# Side-chain changes in a nanobody against a response regulator receiver domain

The target is a response regulator receiver domain-containing protein from the bacterial family Balneolaceae.

Target sequence: MEVIMAKKIMLVEDDPLLAIVEEKLITKLGYKVVGKAQSGEEALRIISEIDPDIVIMDVQLAGDLDGIETTLQLHEKHQELPVIFLSGDDNAHVLHRAKQAGCIDFLLKPVSLGALSEPLEKAVKTLSSQTNFAA

The binder is a nanobody (VHH), with this starting sequence: EVQLVESGGGVVQPGRSLRLSCAASGFTFSEYLMHWVRQAPGKGLEWIGNIGRSGTTKYNPSLKSLVTISRDDSTNTLYLQMNSLRAEDTAIYYCARSQPGIPGIDYWGKGTLVTVSS

Here is the predicted structure of the unmutated complex.
């Protein structure tokens, strides 16, 4: 009996109350949160250990790295790992930096169930595309 | 306009080595993943490997011992070193670009033909 496994989500959010809400939304959409971190440095360590399918990354984090800088470092080792950014700010500079780091989508906080659904589906679609890249 | 231009192909004897180049222009080369892909006559595309922004490489396991990918960001050039060439390495070799974190190739070169023949 094989069942399609839920996609594994890494959630990076420095506000623990928002992380609880975000995890509930992600779970309600049919995904599994397999790791959480409050800083970029912690996220990089945990992601190496758990191999998530998709990362939901707050742009503003505690510590020395913001979410965009964390994503730049993440993609050096996890070259095709999809990232969806969450941010309280969508000014042109932030959007430009996010695009350069390579993201599936960029969402304004606070996120709703409906706002999160389409970006996650988009991320899942790209995972299927990468598994078909073979000669 | 994004351009990827491969060079260095040609006829080479079995057992020899060959180095292919890919000249990139029209984008910030240092910010992208770069790939080599080949297509032998009558066959599908075969991914050779890639190289990331920091120089980290990944290879098709079946080719890992035979090839080396490198990049020179100061000259916007991607390289493929192939050693101990065999007749089955005869193919069109393509340079390709992708964005980190976004699966799939977004730009392809026109290819350079390598023929391994006595």

The site takes in helical residues of the target around L72 to K77, H96 to A101 and T126 to S129, together with the loop that follows each stretch. Numbering runs sequentially along each chain and follows no antibody scheme. CDR1, CDR2 and CDR3 are the nanobody's three variable loops. However plausible they look, all structures and binding effects here are predictions, not measurements.

Mutant 1. R53Y/P100N, when placed in the starting design, shifts predicted binding unfavorably. It trades a charged CDR2 side chain for an aromatic one and removes a proline from CDR3. Neither design settles into a reliable position on the target, so contacts cannot explain the decline.

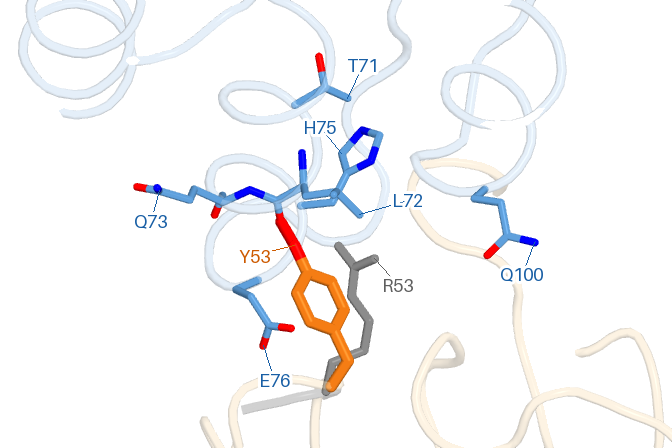
R53Y with target residues T71, L72, Q73, H75, E76 and Q100, showing the old side chain in gray, the new one in orange and the target's residues in blue. Here and below, any dashes link polar atoms that lie close in one sampled model; only those that persist from model to model count as bonds in the text.

Mutant 2. If G52A is tested, it should come out about level with the starting design. The added methyl group in CDR2 leaves the residue only grazing the target's E76 and Q79, apparently too little to matter here. The starting design is kept.

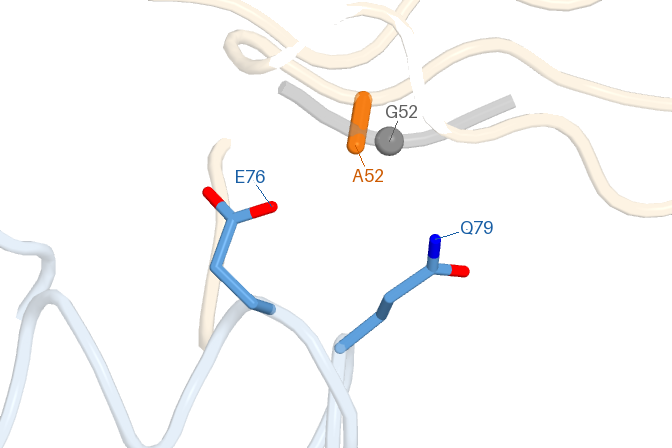
G52A beside the target's E76 and Q79.

Mutant 3. The predicted effect of E31Y on binding is favorable. With glutamate at this CDR1 position the binder has no dependable placement, whereas the tyrosine lies against the target's Q100 and hydrogen-bonds to it. The gain may come from that contact, or from removing a negative charge near a site with acidic residues of its own. This becomes the best design so far.

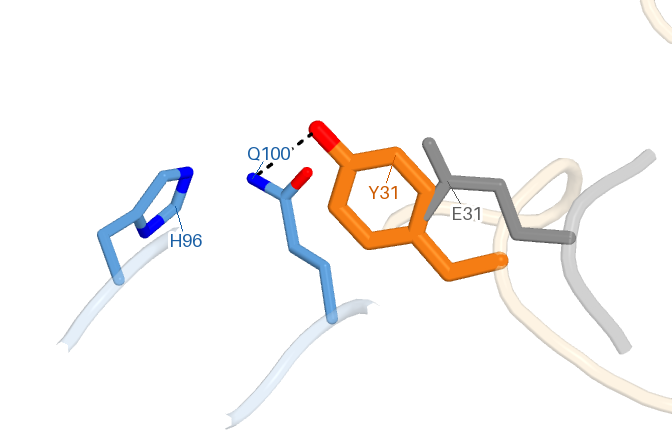
E31Y beside the target's H96 and Q100.

Mutant 4. I102T/G104S, when placed in the best design so far, shifts predicted binding sharply for the worse. Beforehand, these CDR3 residues make only light contact: I102 with the target's C103 and I104, and G104 with its E80 and S129. Afterward the complex cannot be modelled reliably. Such slight contacts hardly explain the loss, so the loop's shape may be what suffers.

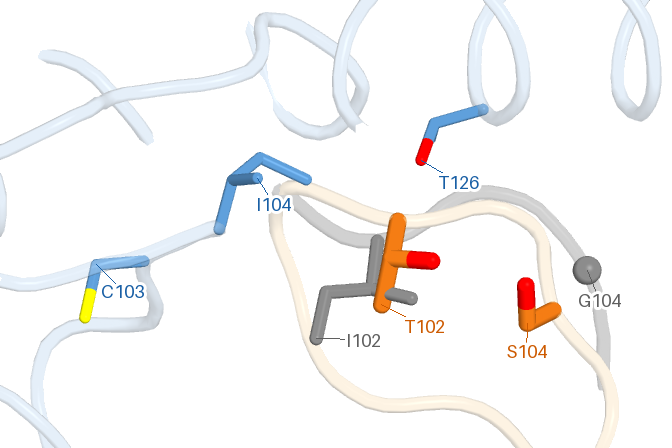
I102T/G104S with the target's C103, I104 and T126.

Mutant 5. If Y31L/G101R is tested, it should come out far behind the best design so far. Leucine cannot make the side-chain hydrogen bond that Y31 offers the target's Q100. In CDR3, G101 bonds backbone to backbone with the target's Q79, a close approach that may leave no room for arginine. The mutant has no clear binding position, and either change could be responsible.

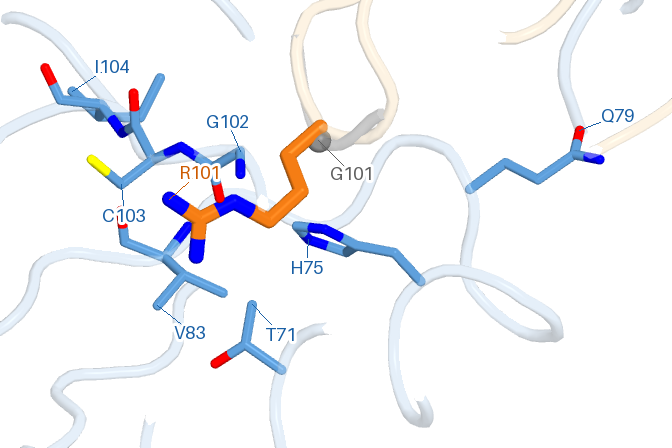
G101R laid onto the earlier design's pose, with target residues including H75, Q79, G102, C103 and I104.

Mutant 6. The computed effect of L33F/P103S on binding is roughly neutral. In CDR1, L33 rests on the target's Q79, and phenylalanine also reaches H75 and E76. In CDR3, P103 lies against the target's E80, T126, S129 and Q130; serine keeps the packing with S129 and Q130 and hydrogen-bonds to the T126 backbone. Elsewhere, the binder's R53 gains a backbone hydrogen bond to target E76, while its K58 leaves target Q79. Gains and losses seem to cancel, and neither change is kept.

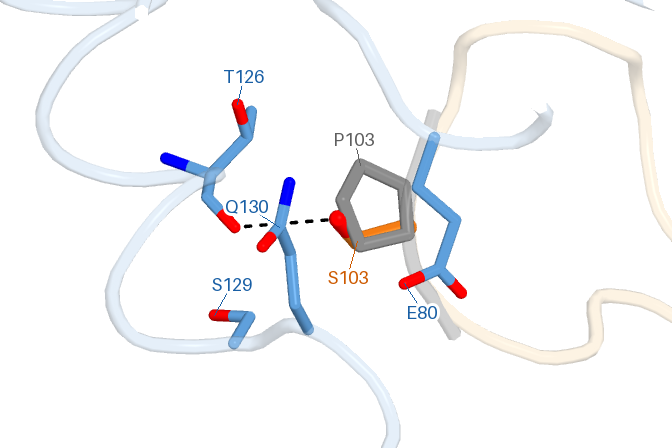
P103S with the target's E80, T126, S129 and Q130.

Mutant 7. G52A/S54L, when placed in the best design so far, shifts predicted binding strongly for the better. G52 has no steady contact, but alanine sits against the target's E76. L54 replaces serine's side-chain hydrogen bond to E76 with packing and keeps the backbone bond. The binder's R53 and T56 also gain hydrogen bonds to E76, suggesting that CDR2 now cups the carboxylate more closely. G52A alone was neutral, but in a different background, so the credit cannot be divided. Both changes are carried forward with E31Y.

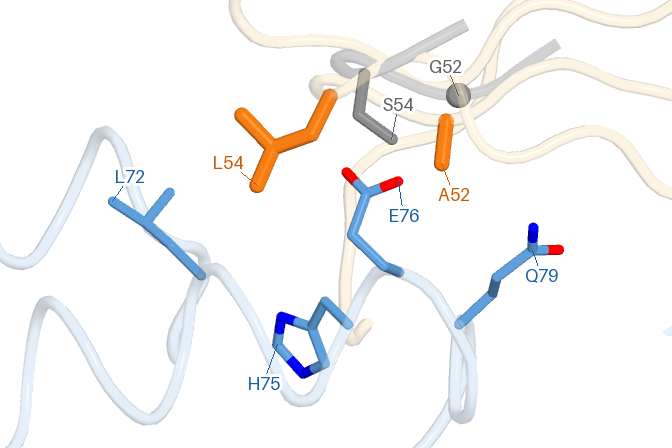
G52A/S54L with the target's L72, H75, E76 and Q79.

Mutant 8. If L54K/P103H is tested, it should fall far behind the best design so far. Lysine keeps leucine's contacts with the target's E76. Histidine gives up proline's contact with target T126 but hydrogen-bonds to E80 and to the backbone of S129, Q130 and T131. The binder's W47 gains a backbone bond with target F133, while its G104 loses one to target E80. The contacts do not readily explain the drop, although new hydrogen bonds often fail to repay the cost of taking polar groups out of water.

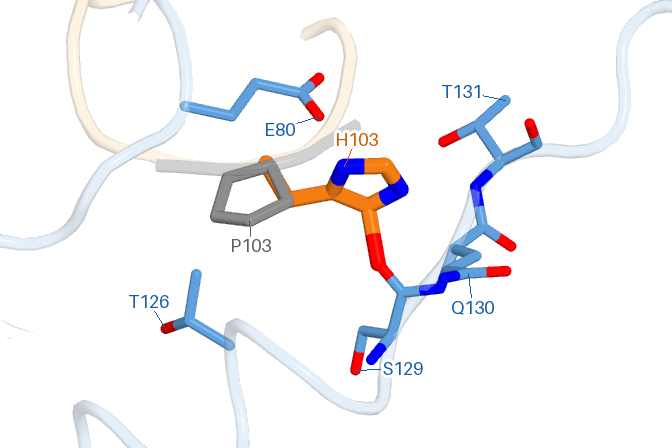
P103H with the target's E80, T126, S129, Q130 and T131.

Mutant 9. The predicted effect of Y31N on binding is about neutral. Like tyrosine, asparagine touches the target's Q100 and hydrogen-bonds to it, so an uncharged polar group may be enough here without a ring. The binder's R53 and K58 pick up contacts with target A101 and A134, respectively, to no clear benefit. Y31 stays.

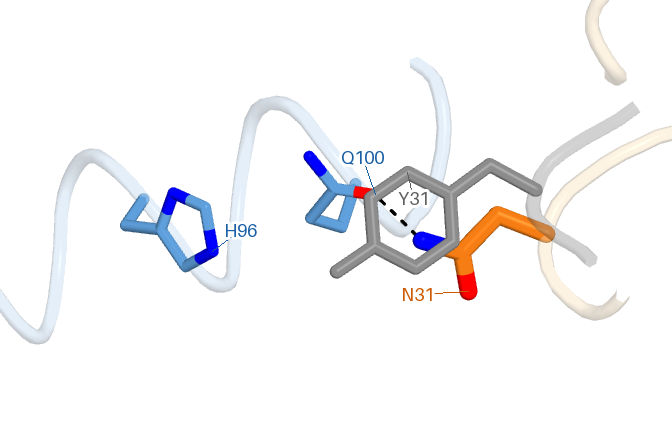
Y31N beside the target's H96 and Q100.

Mutant 10. L33F/G101R, when placed in the best design so far, greatly weakens predicted binding. L33 and G101 both engage the target's Q79 beforehand, and the mutant finds no convincing placement. L33F was tolerated in mutant 6, whereas G101R also featured in the steep loss of mutant 5. Suspicion therefore falls on the arginine, though it is not tested alone.

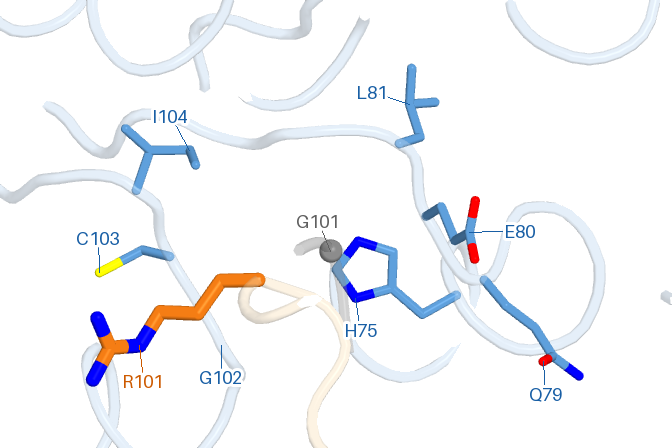
G101R with target residues including H75, Q79, E80 and L81.

Mutant 11. If R53Y is tested by itself, it should come out far behind the best design so far. Arginine leans on the target's L72 and hydrogen-bonds to the backbone of its Q100. Tyrosine keeps the L72 packing and the backbone bond to target E76, but bonds to the backbone of L72 in place of Q100. Over in CDR3, G104 loses its bond to target E80, which suggests that the rigid ring alters how the whole binder sits.

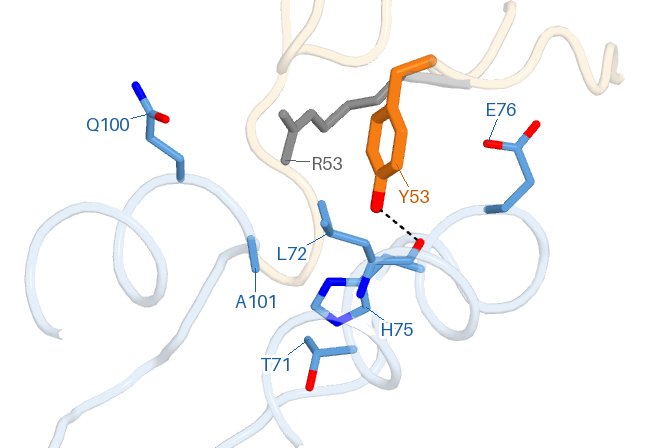
R53Y with the target's T71, L72, H75, E76, Q100 and A101.

Mutant 12. The modelled effect of A52I/G101K on binding is severely detrimental. A52 fits against the target's E76 and G101 pairs with the backbone of its Q79; with both enlarged, no trustworthy complex emerges. Crowding at either position is a plausible cause.

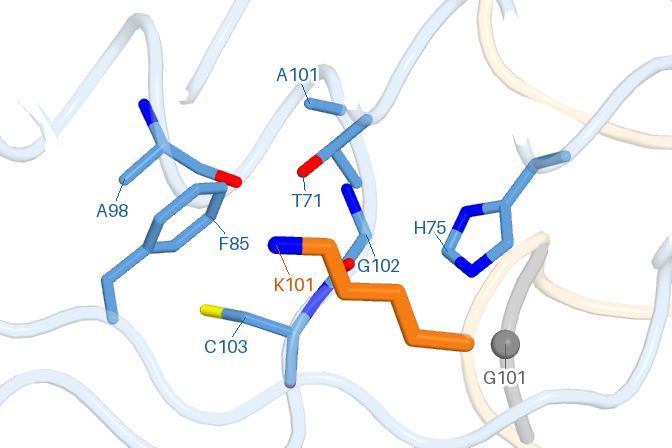
G101K laid onto the earlier design's pose, with target residues including T71, H75, F85 and A98.

Mutant 13. N50D/G55F, when placed in the best design so far, shifts predicted binding very unfavorably. In CDR2, N50 hydrogen-bonds to the target's Q79 and G55 just brushes its E76, while the mutant's position is uncertain. Aspartate swaps a hydrogen-bond donor for a negative charge, and phenylalanine may distort a turn that suits glycine. Either could do the damage.

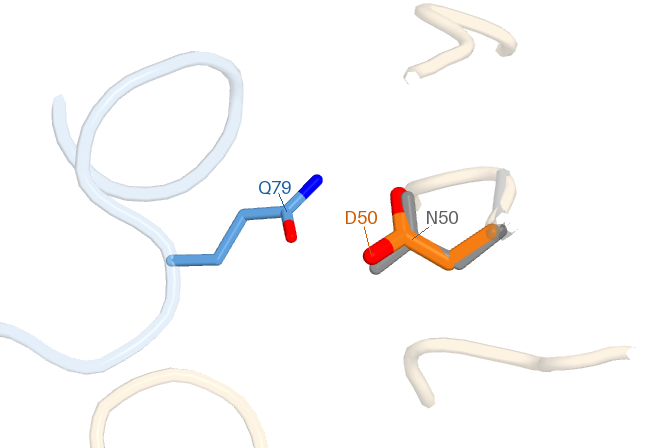
N50D laid onto the earlier design's pose, beside the target's Q79.

Mutant 14. If A52R/P103N is tested, it should trail the best design so far by a wide margin. It replaces the alanine next to the target's E76 and the proline lying across its E80, T126, S129 and Q130, and the binder can no longer be placed with confidence. Arginine near glutamate might look attractive, but opposite charges help only if the side chain fits, and here it may not.

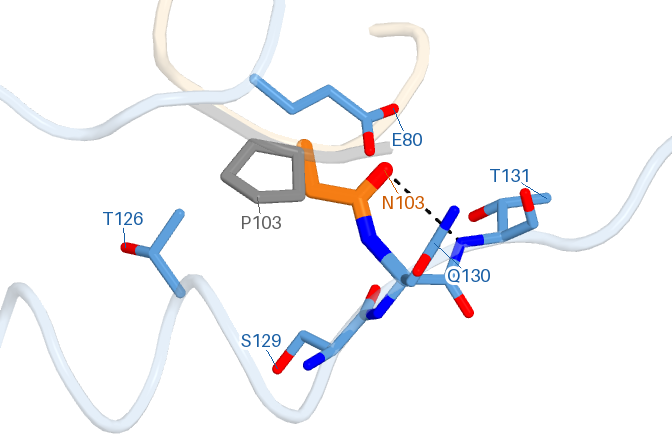
P103N with the target's E80, T126, S129, Q130 and T131.

Mutant 15. The predicted effect of L33Y/N50D on binding is strongly detrimental. Tyrosine preserves leucine's packing against the target's Q79 and adds hydrogen bonds to the backbone of H75 and E76, but D50 loses asparagine's bond to Q79. The binder's R53 loses its backbone bond to target E76, and its K58 lets go of target K77 and Q79. New contacts from framework L45 and W108 to target F133 do not compensate. Since mutant 13 shares N50D, the aspartate is the likelier cause.

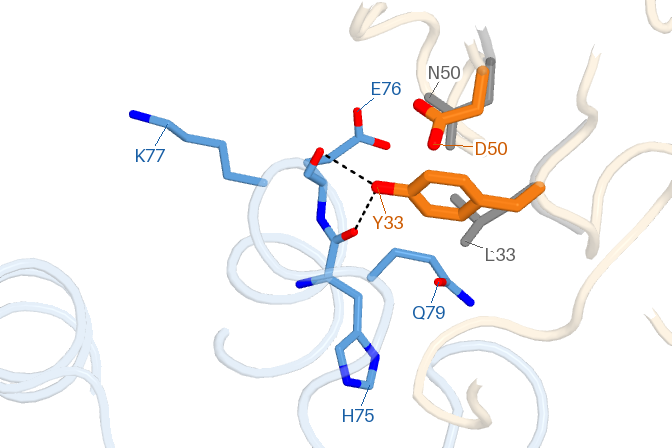
L33Y/N50D with the target's H75, E76, K77 and Q79.

Mutant 16. R53L/T56M, when placed in the best design so far, shifts predicted binding favorably. Leucine gives up arginine's contacts with the target's L72 and Q100. Methionine loses threonine's side-chain hydrogen bond to target E76 but extends its packing to K77, and both positions keep their backbone bonds to E76. The binder's L54 now reaches target Q73, and its P100 meets target A101 and G102. Broader packing seems to outweigh the lost polar contacts, and the two changes are carried forward together.

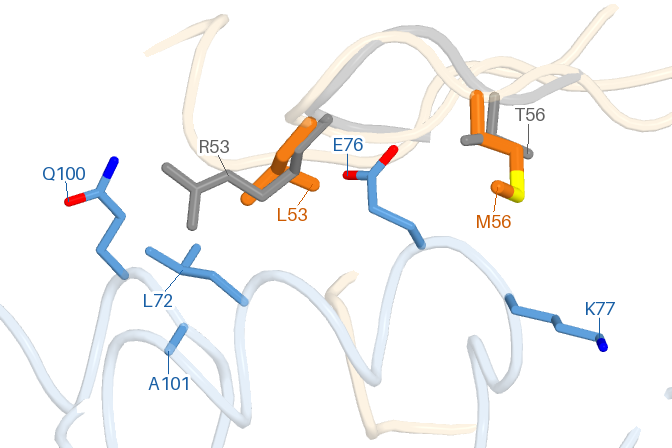
R53L/T56M with the target's L72, E76, K77, Q100 and A101.

Mutant 17. If H35V/I102F is tested, it should come out far behind the best design so far. H35 in CDR1 rests against the target's F133, while I102 in CDR3 skims its Q79, E80, C103 and I104. The mutant has no well-defined placement. Valine may be too short to reach F133, or phenylalanine too bulky for the loop.

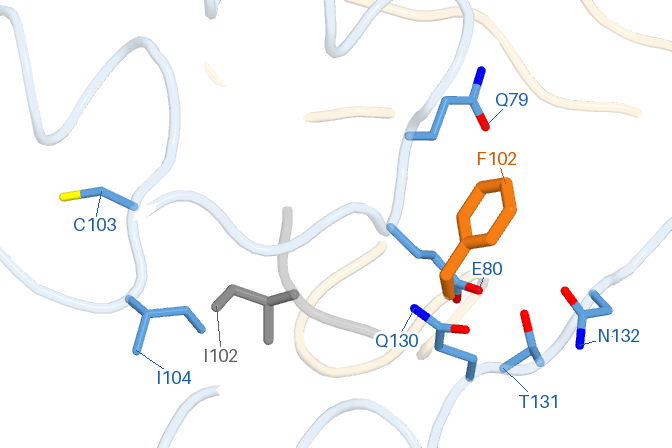
I102F laid onto the earlier design's pose, with target residues including Q79, E80, C103 and I104.

The best design overall is mutant 16, which carries E31Y/G52A/R53L/S54L/T56M. Its interface is modelled with confidence, and it is predicted to bind far better than the starting design.

Final sequence: EVQLVESGGGVVQPGRSLRLSCAASGFTFSYYLMHWVRQAPGKGLEWIGNIALLGMTKYNPSLKSLVTISRDDSTNTLYLQMNSLRAEDTAIYYCARSQPGIPGIDYWGKGTLVTVSS

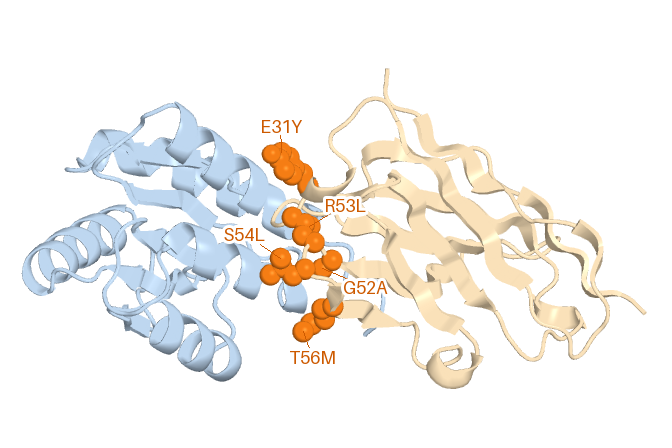
The final complex, with the target in pale blue, the binder in pale orange and the side chains that differ from the start as orange spheres.

The predictions favor a binder whose CDR2 wraps around the target's E76, with backbone hydrogen bonds from positions 53 to 56. That loop does best with a small alanine at 52, glycine at 55, and nonpolar, nonaromatic side chains at 53, 54 and 56. The target's Q79 is the other focus, held by packing from the binder's L33 and K58 and by hydrogen bonds from its N50 and the backbone of its G101.

Around these, the predictions favor an uncharged hydrogen-bonding residue at binder position 31, either tyrosine or asparagine, facing the target's Q100. The binder's H35, W47 and I105 surround target F133, while its P100, P103 and G104 seat CDR3, with serine tolerated at 103 in one pairing. The clearest thing to avoid is tyrosine at 53. On the less direct evidence of paired changes, the predictions also disfavor large side chains at 52 or 101, aspartate at 50, and disturbing the binder's G55, I102 or G104.